The target was a DUF4148 domain-containing protein from Variovorax. Its binding site lay across a set of β-strands, taking in the neighbouring loops and a helix at one side. All structures and outcomes described here came from computation, and none was measured.

Target sequence: MKHRLTVLFASLLMLAAPAFAQQPNFTLDQLKAFVALTPDAFRQQVKAQGFSYADKTVTDEVSMIEYEKMVDDQNIRLMKSTYVESRASENSVELALTDKAAFDRLVKEVRAAGYTPAEKGRIPGGETYQDFKRKTDVVRFVYPRKDSIPGRPSYTAVVSR

Starting minibinder, 63 residues: MTPAERVVYLLRRSRNRPVYVEVREVEPSPNDPSLPGRVIFKIYLEDGRVLPVERNAYDPDDQ

Modelled complex:
Amino acid sequence: MKHRLTVLFASLLMLAAPAFAQQPNFTLDQLKAFVALTPDAFRQQVKAQGFSYADKTVTDEVSMIEYEKMVDDQNIRLMKSTYVESRASENSVELALTDKAAFDRLVKEVRAAGYTPAEKGRIPGGETYQDFKRKTDVVRFVYPRKDSIPGRPSYTAVVSR
Amino acid sequence: MTPAERVVYLLRRSRNRPVYVEVREVEPSPNDPSLPGRVIFKIYLEDGRVLPVERNAYDPDDQ
């Protein structure tokens, strides 16, 4: 009996995410979970993690709610886009980071999860992007312009359903 | 990227850039009437469409 309980507790601890997986940056799986949440559940979870409301923008086709947090002088922004029902497959969560090292770790995680390069191009503001796909799952990485002001670059990951 | 461009990008309407933006404050902030609270943008696009956008600088769901 005691050995079974010890093994269960040790196994549970071994299956728990390492402490550095609890860093201020999110994993791919956490971002995918955010996409599936209702807007209210998303709000509650990110507020519980110390994020503050930044903005809510509503059009006739999409609602976007944005939260932000500062960690060690680095800005972290999360924005959830929720489309009208006929476009619900386009629902997404955007993670914007000023910390390039944290962004590069997420790119490595996406590659390690079996995503492969897909479309690349430019968005209207001139930033370049590279999509990664796995089956129907898509992650877009958006890079700041090369001529952006140093110290203010924003690296963005967009996770869709 | 401007807020208008961000909205157009998120709706994935290629080459459909804003050409004019009309701004109207609907309500001041409930906590500070000198600050904007709820604002309406009308984004006029290159193809002639008009996209109404509402922004809330303060959390409308927070008491």
């Amino acid at each position: 009996m005691k050995h079974r309980l010890t093994v269960l507790f040790a196994s549970l601890l071994m299956l728990a995410a390492p402490a550095f997986a609890q860093q201020p940056n999110f994993t791919l799986d956490q971002l995918k979970a955010f996409v599936a949440l209702t807007p209210d559940a998303f709000r509650q979870q990110v507020k519980a993690q110390g994020f503050s409301y930044a903005d809510k923008t509503v059009t006739d086709e999409v609602s976007m709610i944005e939260y932000e947090k500062m960690v060690d002088d680095q800005n972290i922004r999360l924005m959830k886009s929720t489309y009208v029902e006929s476009r619900a497959s386009e629902n997404s969560v955007e993670l914007a980071l000023t910390d390039k090292a944290a962004f590069d770790r997420l790119v490595k995680e996406v590659r390690a999860a079996g995503y492969t390069p897909a479309e690349k191009g430019r968005i209207p503001g001139g930033e370049t992007y590279q999509d990664f796909k796995r089956k129907t799952d898509v992650v877009r990485f958006v890079y700041p312009r090369k001529d952006s002001i140093p110290g203010r670059p924003s690296y963005t990951a967009v996770v869709s359903r | 990227m401007t807020p208008a461009e961000r909205v157009v990008y998120l709706l994935r309407r290629s080459r459909n850039r804003p050409v004019y933006v009309e701004v109207r404050e609907v309500e001041p902030s409930p906590n500070d009437p000198s600050l904007p609270g709820r604002v309406i943008f009308k984004i006029y696009l290159e193809d002639g469409r008009v996209l109404p956008v509402e922004r809330n600088a303060y959390d409308p769901d927070d008491q």

The starting binder engaged the site in three places. Its first helix lay against the target's Met64, Met79, Ile123 and Pro124. Its third strand made backbone hydrogen bonds with the target's Lys56 and Val58, and its acidic tail formed salt bridges with the target's Arg43 and Lys47.

The first variant had leucine in place of Val7 and glutamine in place of Glu54, and the predicted call was no real difference. The longer leucine reached from the helix onto the target's Thr59 and Met64, which valine had only grazed, but the binder's Leu10 and Leu11 lost contacts, perhaps offsetting the gain. Gln54 kept the strand's backbone hydrogen bond to the target's Val58. The starting design remained the current lead.

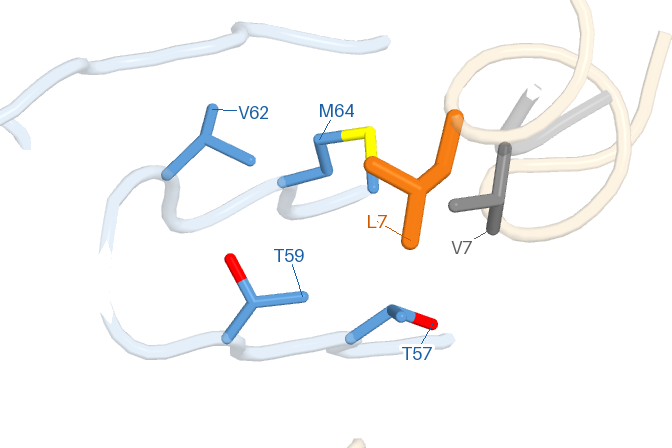
Leucine (orange, as the new side chain) in place of Val7 (gray, as the old), with target residues Thr57, Thr59, Val62 and Met64 in blue. The close-ups each come from a single predicted structure, whose polar contacts are dashed; only those that persist from model to model count as bonds in the text.

When glutamate went into the helix in place of Tyr9, predicted affinity fell. The tyrosine had rested on the target's Ile123 and Pro124 and hydrogen-bonded to its Arg140. The variant could not be placed reliably, so I could only infer that a negative charge suited this partly nonpolar spot poorly, despite the arginine nearby.

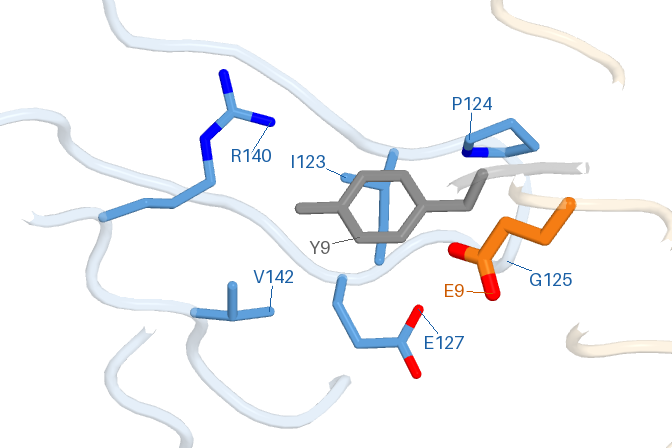
Glutamate in place of Tyr9, near the target's Ile123, Pro124, Glu127 and Arg140.

As for tyrosine in place of Arg6 with glutamate in place of Asn56, the binder ended up binding worse in the prediction. Arg6 in the helix had lain against the target's Met79 and made a salt bridge with its Glu94, which tyrosine could not reproduce. Asn56 in the strand had made backbone hydrogen bonds with the target's Tyr53 and Lys56. No dependable arrangement emerged, and either replacement could have been responsible.

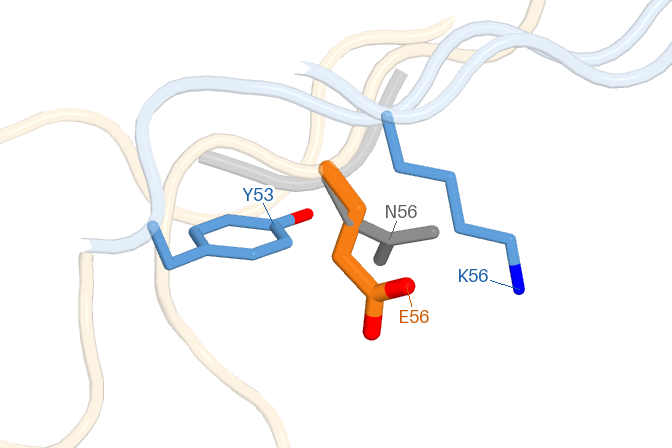
Glutamate in place of Asn56, beside the target's Tyr53 and Lys56.

Tryptophan in place of Val7 and tyrosine in place of Leu10 drew a computed verdict of worse. Val7 had sat just within reach of the target, while Leu10 had packed against the target's Met64 and made a backbone hydrogen bond with its Tyr83. Two large rings may have crowded this face of the helix, although the variant's placement was too uncertain to show it.

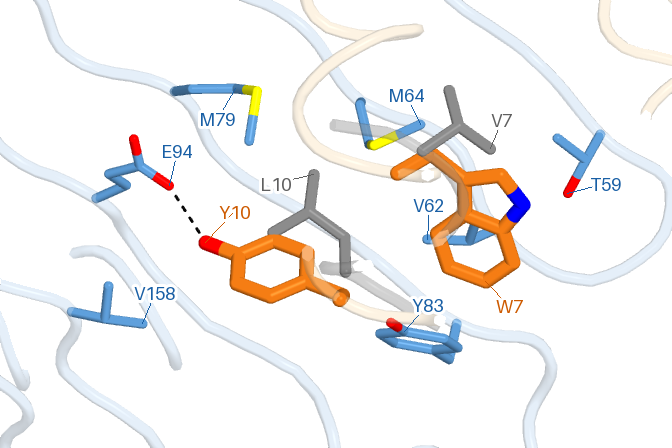
Tyrosine in place of Leu10 and tryptophan in place of Val7, near the target's Thr59, Met64, Met79 and Tyr83.

With tyrosine in place of Arg55, predicted affinity rose. The arginine, on the third strand, had paired with the target's Asp55 and leaned on its Thr57, whereas the tyrosine packed against that aspartate. Elsewhere, the binder's Arg12 gained the target's Pro124 and its Asp62 gained the target's Arg43, while its Arg6 and Tyr9 gave up earlier contacts. The salt bridge at this position was apparently dispensable, and the benefit may have come partly from the wider rearrangement. This variant became the current lead.

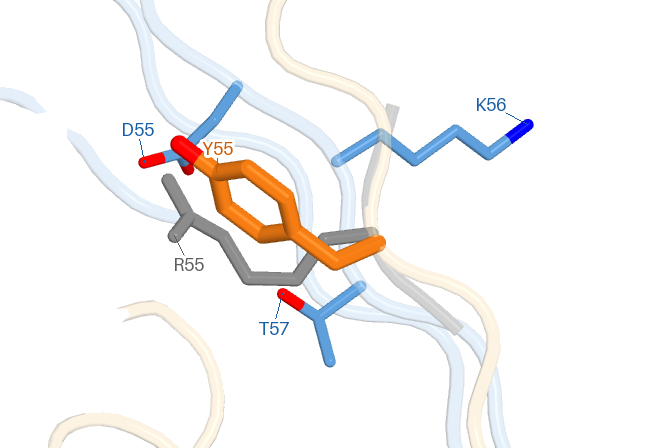
Tyrosine in place of Arg55, with the target's Asp55, Lys56 and Thr57.

Given glutamate in place of Arg6 and phenylalanine in place of Tyr58, the binder was expected to bind worse. By now Arg6 bridged the target's Asp55 and Glu66, so a glutamate there would probably have been repelled. Tyr58, in the tail, had made a backbone hydrogen bond with the target's Tyr53. Charge reversal seemed the likelier cause, but the two replacements were not separated and the modelled complex was unreliable.

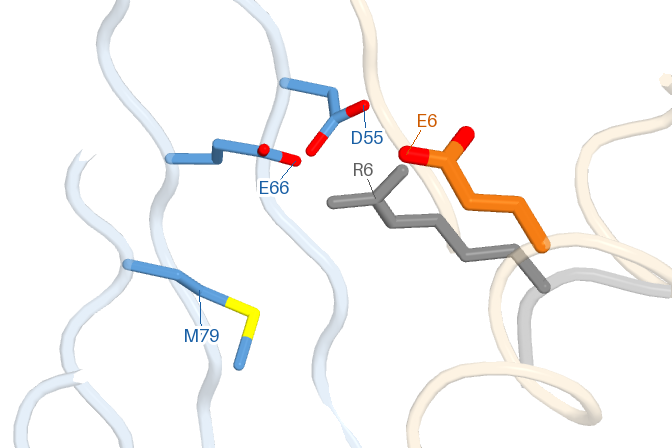
Glutamate in place of Arg6, near the target's Asp55, Glu66 and Met79.

For asparagine in place of Tyr9 and leucine in place of Arg13, the predicted call was about the same. Asn9 gave up the ring's packing on the target's Ile123, while Leu13 removed a positive charge from beside the target's Arg140. The tail's Asp62 also lost its bridge to the target's Arg43. The losses and the relief may have cancelled, and neither helix replacement was kept.

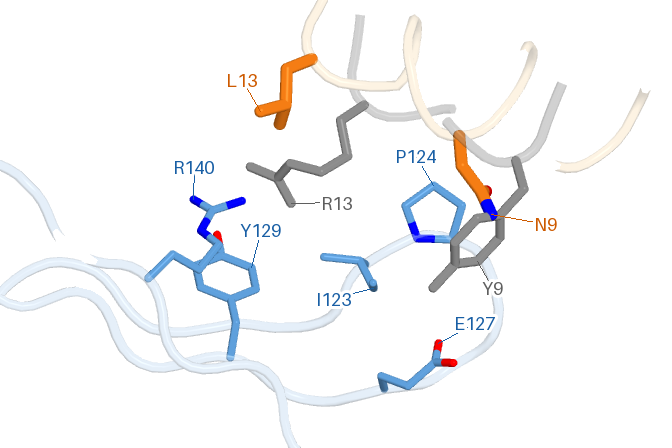
Leucine in place of Arg13 and asparagine in place of Tyr9, near the target's Ile123, Pro124 and Arg140.

Putting tyrosine in place of Arg12 and tryptophan in place of Asp61 made predicted affinity fall sharply. Arg12 had rested on the target's Pro124, and Asp61 had formed a salt bridge with the target's Lys56. The variant found no convincing position on the target. Bulky aromatics may have fitted poorly in the helix, the tail or both, and tryptophan could not have kept the charge pair.

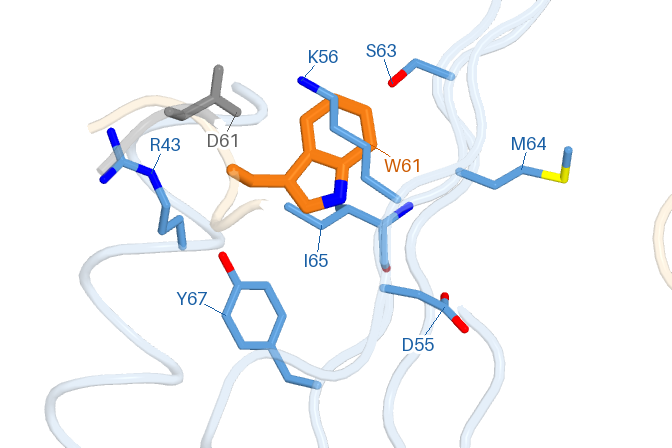
Tryptophan in place of Asp61, with the variant laid onto the earlier design's pose, near the target's Arg43, Lys56 and Tyr67.

As for glycine in place of Arg15 with arginine in place of Asn56, the binder ended up with far better predicted binding. Arg15, in the loop after the helix, had lacked a steady partner, and glycine only brushed the target's Pro124. Arg56 kept the same backbone hydrogen bonds as asparagine, so the local contacts did not explain the gain.

Further off, the binder's Leu10, Arg12 and Arg17 gained packing on the target's Thr57, Gly125 and Pro124, respectively, while the binder's Arg49, Leu51 and Asp61 lost contacts. A flexible glycine may have let the helix and loop settle differently, but neither replacement could be credited alone. Both went into the current lead.

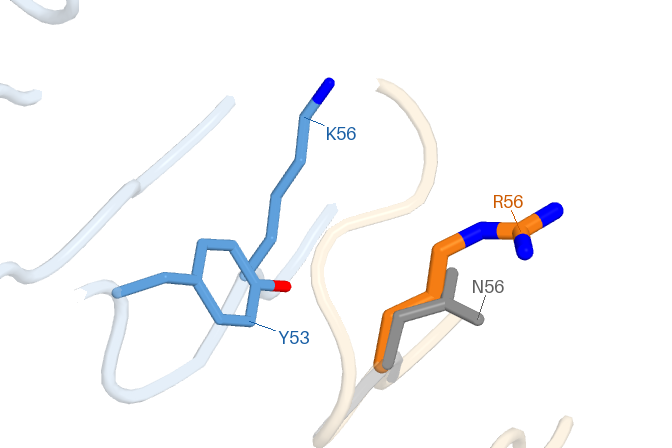
Arginine in place of Asn56, beside the target's Tyr53 and Lys56.

Asparagine in place of Arg13 and threonine in place of Pro52 were computed to be far worse. In the current lead, Arg13 made a salt bridge with the target's Glu94 and packed against its Ile123 and Val142. The short, neutral asparagine did neither, and other helix contacts shifted, while position 52 on the strand stayed marginal with either residue. I suspected the loss of Arg13, without excluding an effect of removing the proline. Leucine had been tolerated at position 13 earlier, but before the arginine had these partners.

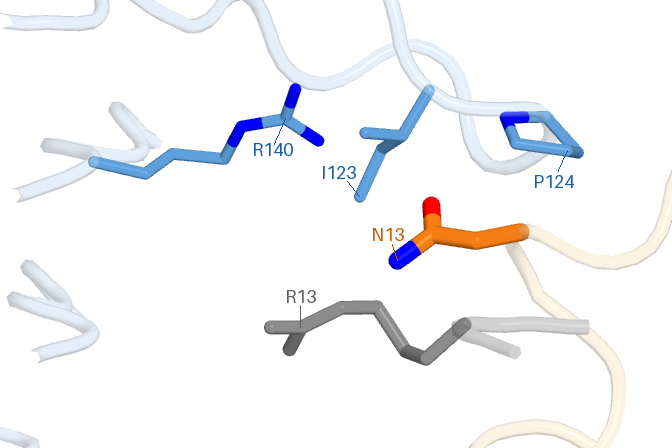
Asparagine in place of Arg13, with the old binder laid onto the new pose, near the target's Ile123, Pro124 and Arg140.

When the binder took lysine in place of Tyr9 and valine in place of Asp59, modelled affinity dropped steeply. Tyr9 had by then only skimmed the target's Glu127, but lysine brought a positive charge close to the target's Arg77. Asp59 had held the tail through a salt bridge with the target's Arg43 and packing on its Tyr53, and valine made no lasting contact. Both the added repulsion and the lost anchor plausibly contributed.

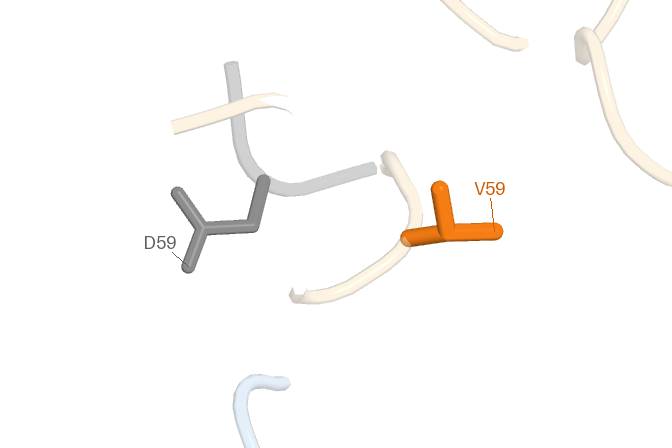
Valine in place of Asp59, with the old binder laid onto the new pose and no target residue close enough to draw.

With lysine in place of Arg12, the binder was predicted to bind about as well as before. Lysine lay against the target's Pro124 and Gly125 just as arginine had, suggesting that this contact used the long side chain they share and had no special need for a guanidinium group. The current lead kept its arginine.

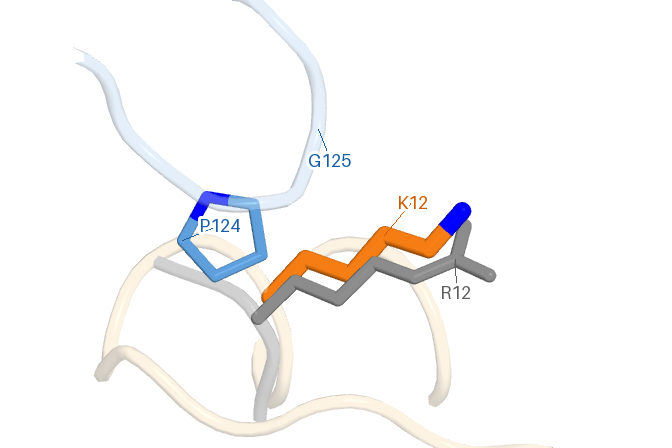
Lysine in place of Arg12, with the target's Pro124 and Gly125.

For glycine in place of Arg6 and tyrosine in place of Arg13, the predicted call was far worse. The pair removed the helix's salt bridges to the target's Asp55, Glu66 and Glu94, and no trustworthy binding geometry remained. Losing both charged anchors was a likely explanation, and glycine may also have loosened the helix, though the individual costs were unknown.

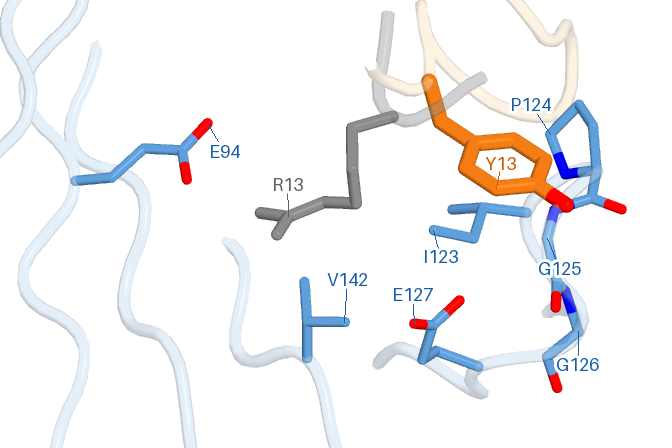
Tyrosine in place of Arg13, with the variant laid onto the earlier design's pose, near the target's Glu94, Ile123 and Val142.

When tyrosine went in place of Asn16, predicted affinity held. This loop residue had hardly reached the target's Pro124, whereas tyrosine hydrogen-bonded to the target's Glu61 and Arg87. New salt bridges appeared elsewhere, but the binder's Leu10 left the target's Thr57. The added polar contacts may have done little more than replace bonds to water, and the tyrosine was not carried forward.

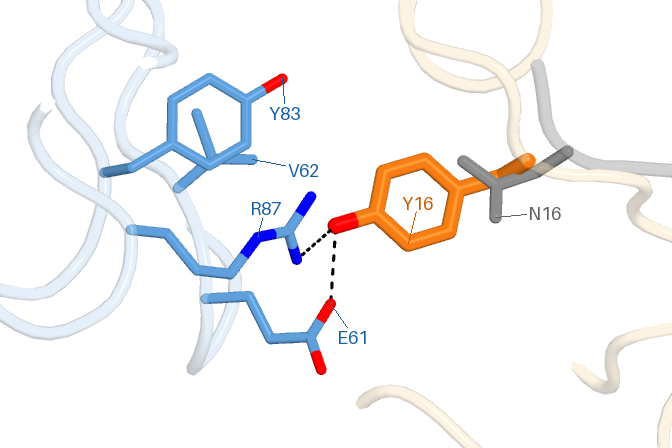
Tyrosine in place of Asn16, near the target's Glu61, Val62, Tyr83 and Arg87.

As for phenylalanine in place of Asn16, modelled binding ended up about level with the current lead. Lacking a hydroxyl, the ring simply rested against the target's Glu61. The binder's Val7, Arg49 and Leu51 gained contacts while its Leu10, Arg12 and Arg17 lost some. Both aromatics thus seemed to redistribute the interface without improving it, and Asn16 stayed.

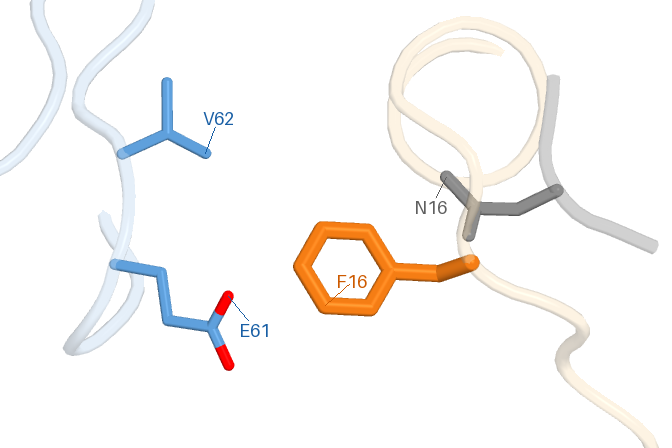
Phenylalanine in place of Asn16, beside the target's Glu61 and Val62.

Leucine in place of Tyr55 drew a computed verdict of no real difference. The tyrosine had both packed against and hydrogen-bonded to the target's Asp55, while leucine made only glancing contact with the target's Lys56 and Thr57. This suggested that the earlier gain here owed more to removing arginine, or to having an uncharged, fairly hydrophobic side chain, than to the ring's particular contacts. Tyr55 was retained.

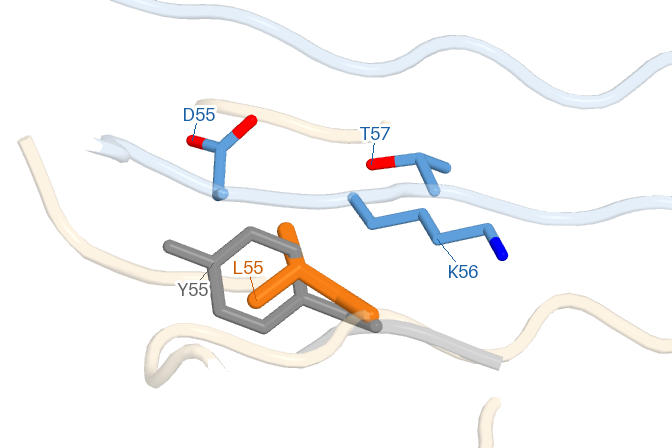
Leucine in place of Tyr55, with the target's Asp55, Lys56 and Thr57.

With lysine in place of Ser14 and valine in place of Arg56, predicted affinity rose. The serine, at the end of the helix, had made no consistent contact, but lysine was long enough to lie against the target's Met64 and hydrogen-bond to its Ser81. Val56 preserved the backbone hydrogen bonds with the target's Tyr53 and Lys56, and its β-branched side chain may have steadied the strand. In the tail, Asp59 gained a bridge to the target's Lys47, and Asp61 settled against the target's Arg43. Either replacement could have supplied the improvement, and both were kept.

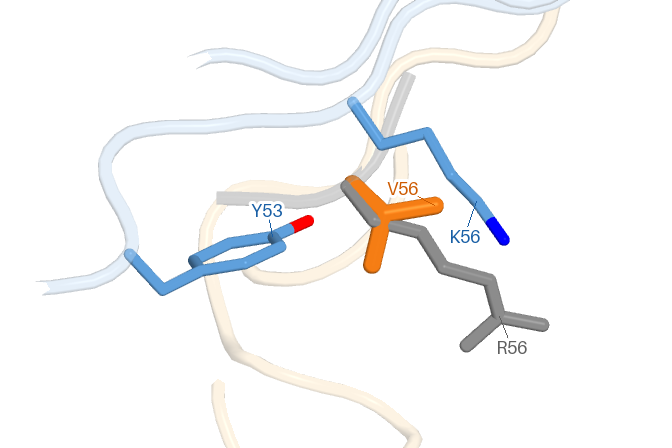
Valine in place of Arg56, beside the target's Tyr53 and Lys56.

That variant was the best overall, with predicted binding far better than the starting design's. It carried Lys14, Gly15, Tyr55 and Val56.

Final sequence: MTPAERVVYLLRRKGNRPVYVEVREVEPSPNDPSLPGRVIFKIYLEDGRVLPVEYVAYDPDDQ

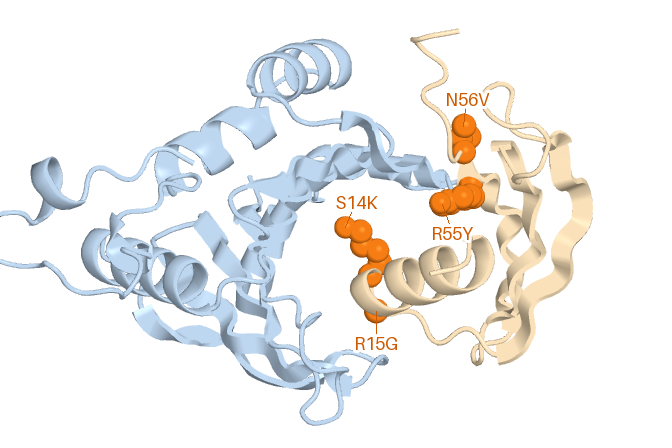
The whole final complex, with the target in pale blue, the binder in pale orange and the side chains that differ from the start as orange spheres.

Taken together, the predictions favored a binder helix with a nonpolar centre flanked by long, positively charged side chains. Leu10 covered the target's Thr57, Met64 and Met79, with Arg6 paired to the target's Asp55 and Glu66 on one side and Arg13 to its Glu94 on the other. Arginine or lysine served at position 12, against the target's Pro124 and Gly125. Lys14 and Gly15 each belonged to an improved variant, though neither was tested alone.

Along the binder's strand, the predictions favored intact backbone pairing at positions 54 and 56, which survived several different side chains, and tyrosine or leucine over arginine at 55. In the tail they favored acidic residues, with Asp59 and Asp62 facing the target's Arg43 and Lys47. The changes to avoid, judged mostly from paired replacements, were removing the salt-bridging residues at 6, 13 or 59, putting a charge of either sign at 9, and introducing large aromatics at 7 and 10 or at 12 and 61. Extra contacts from an aromatic at position 16 brought no predicted benefit.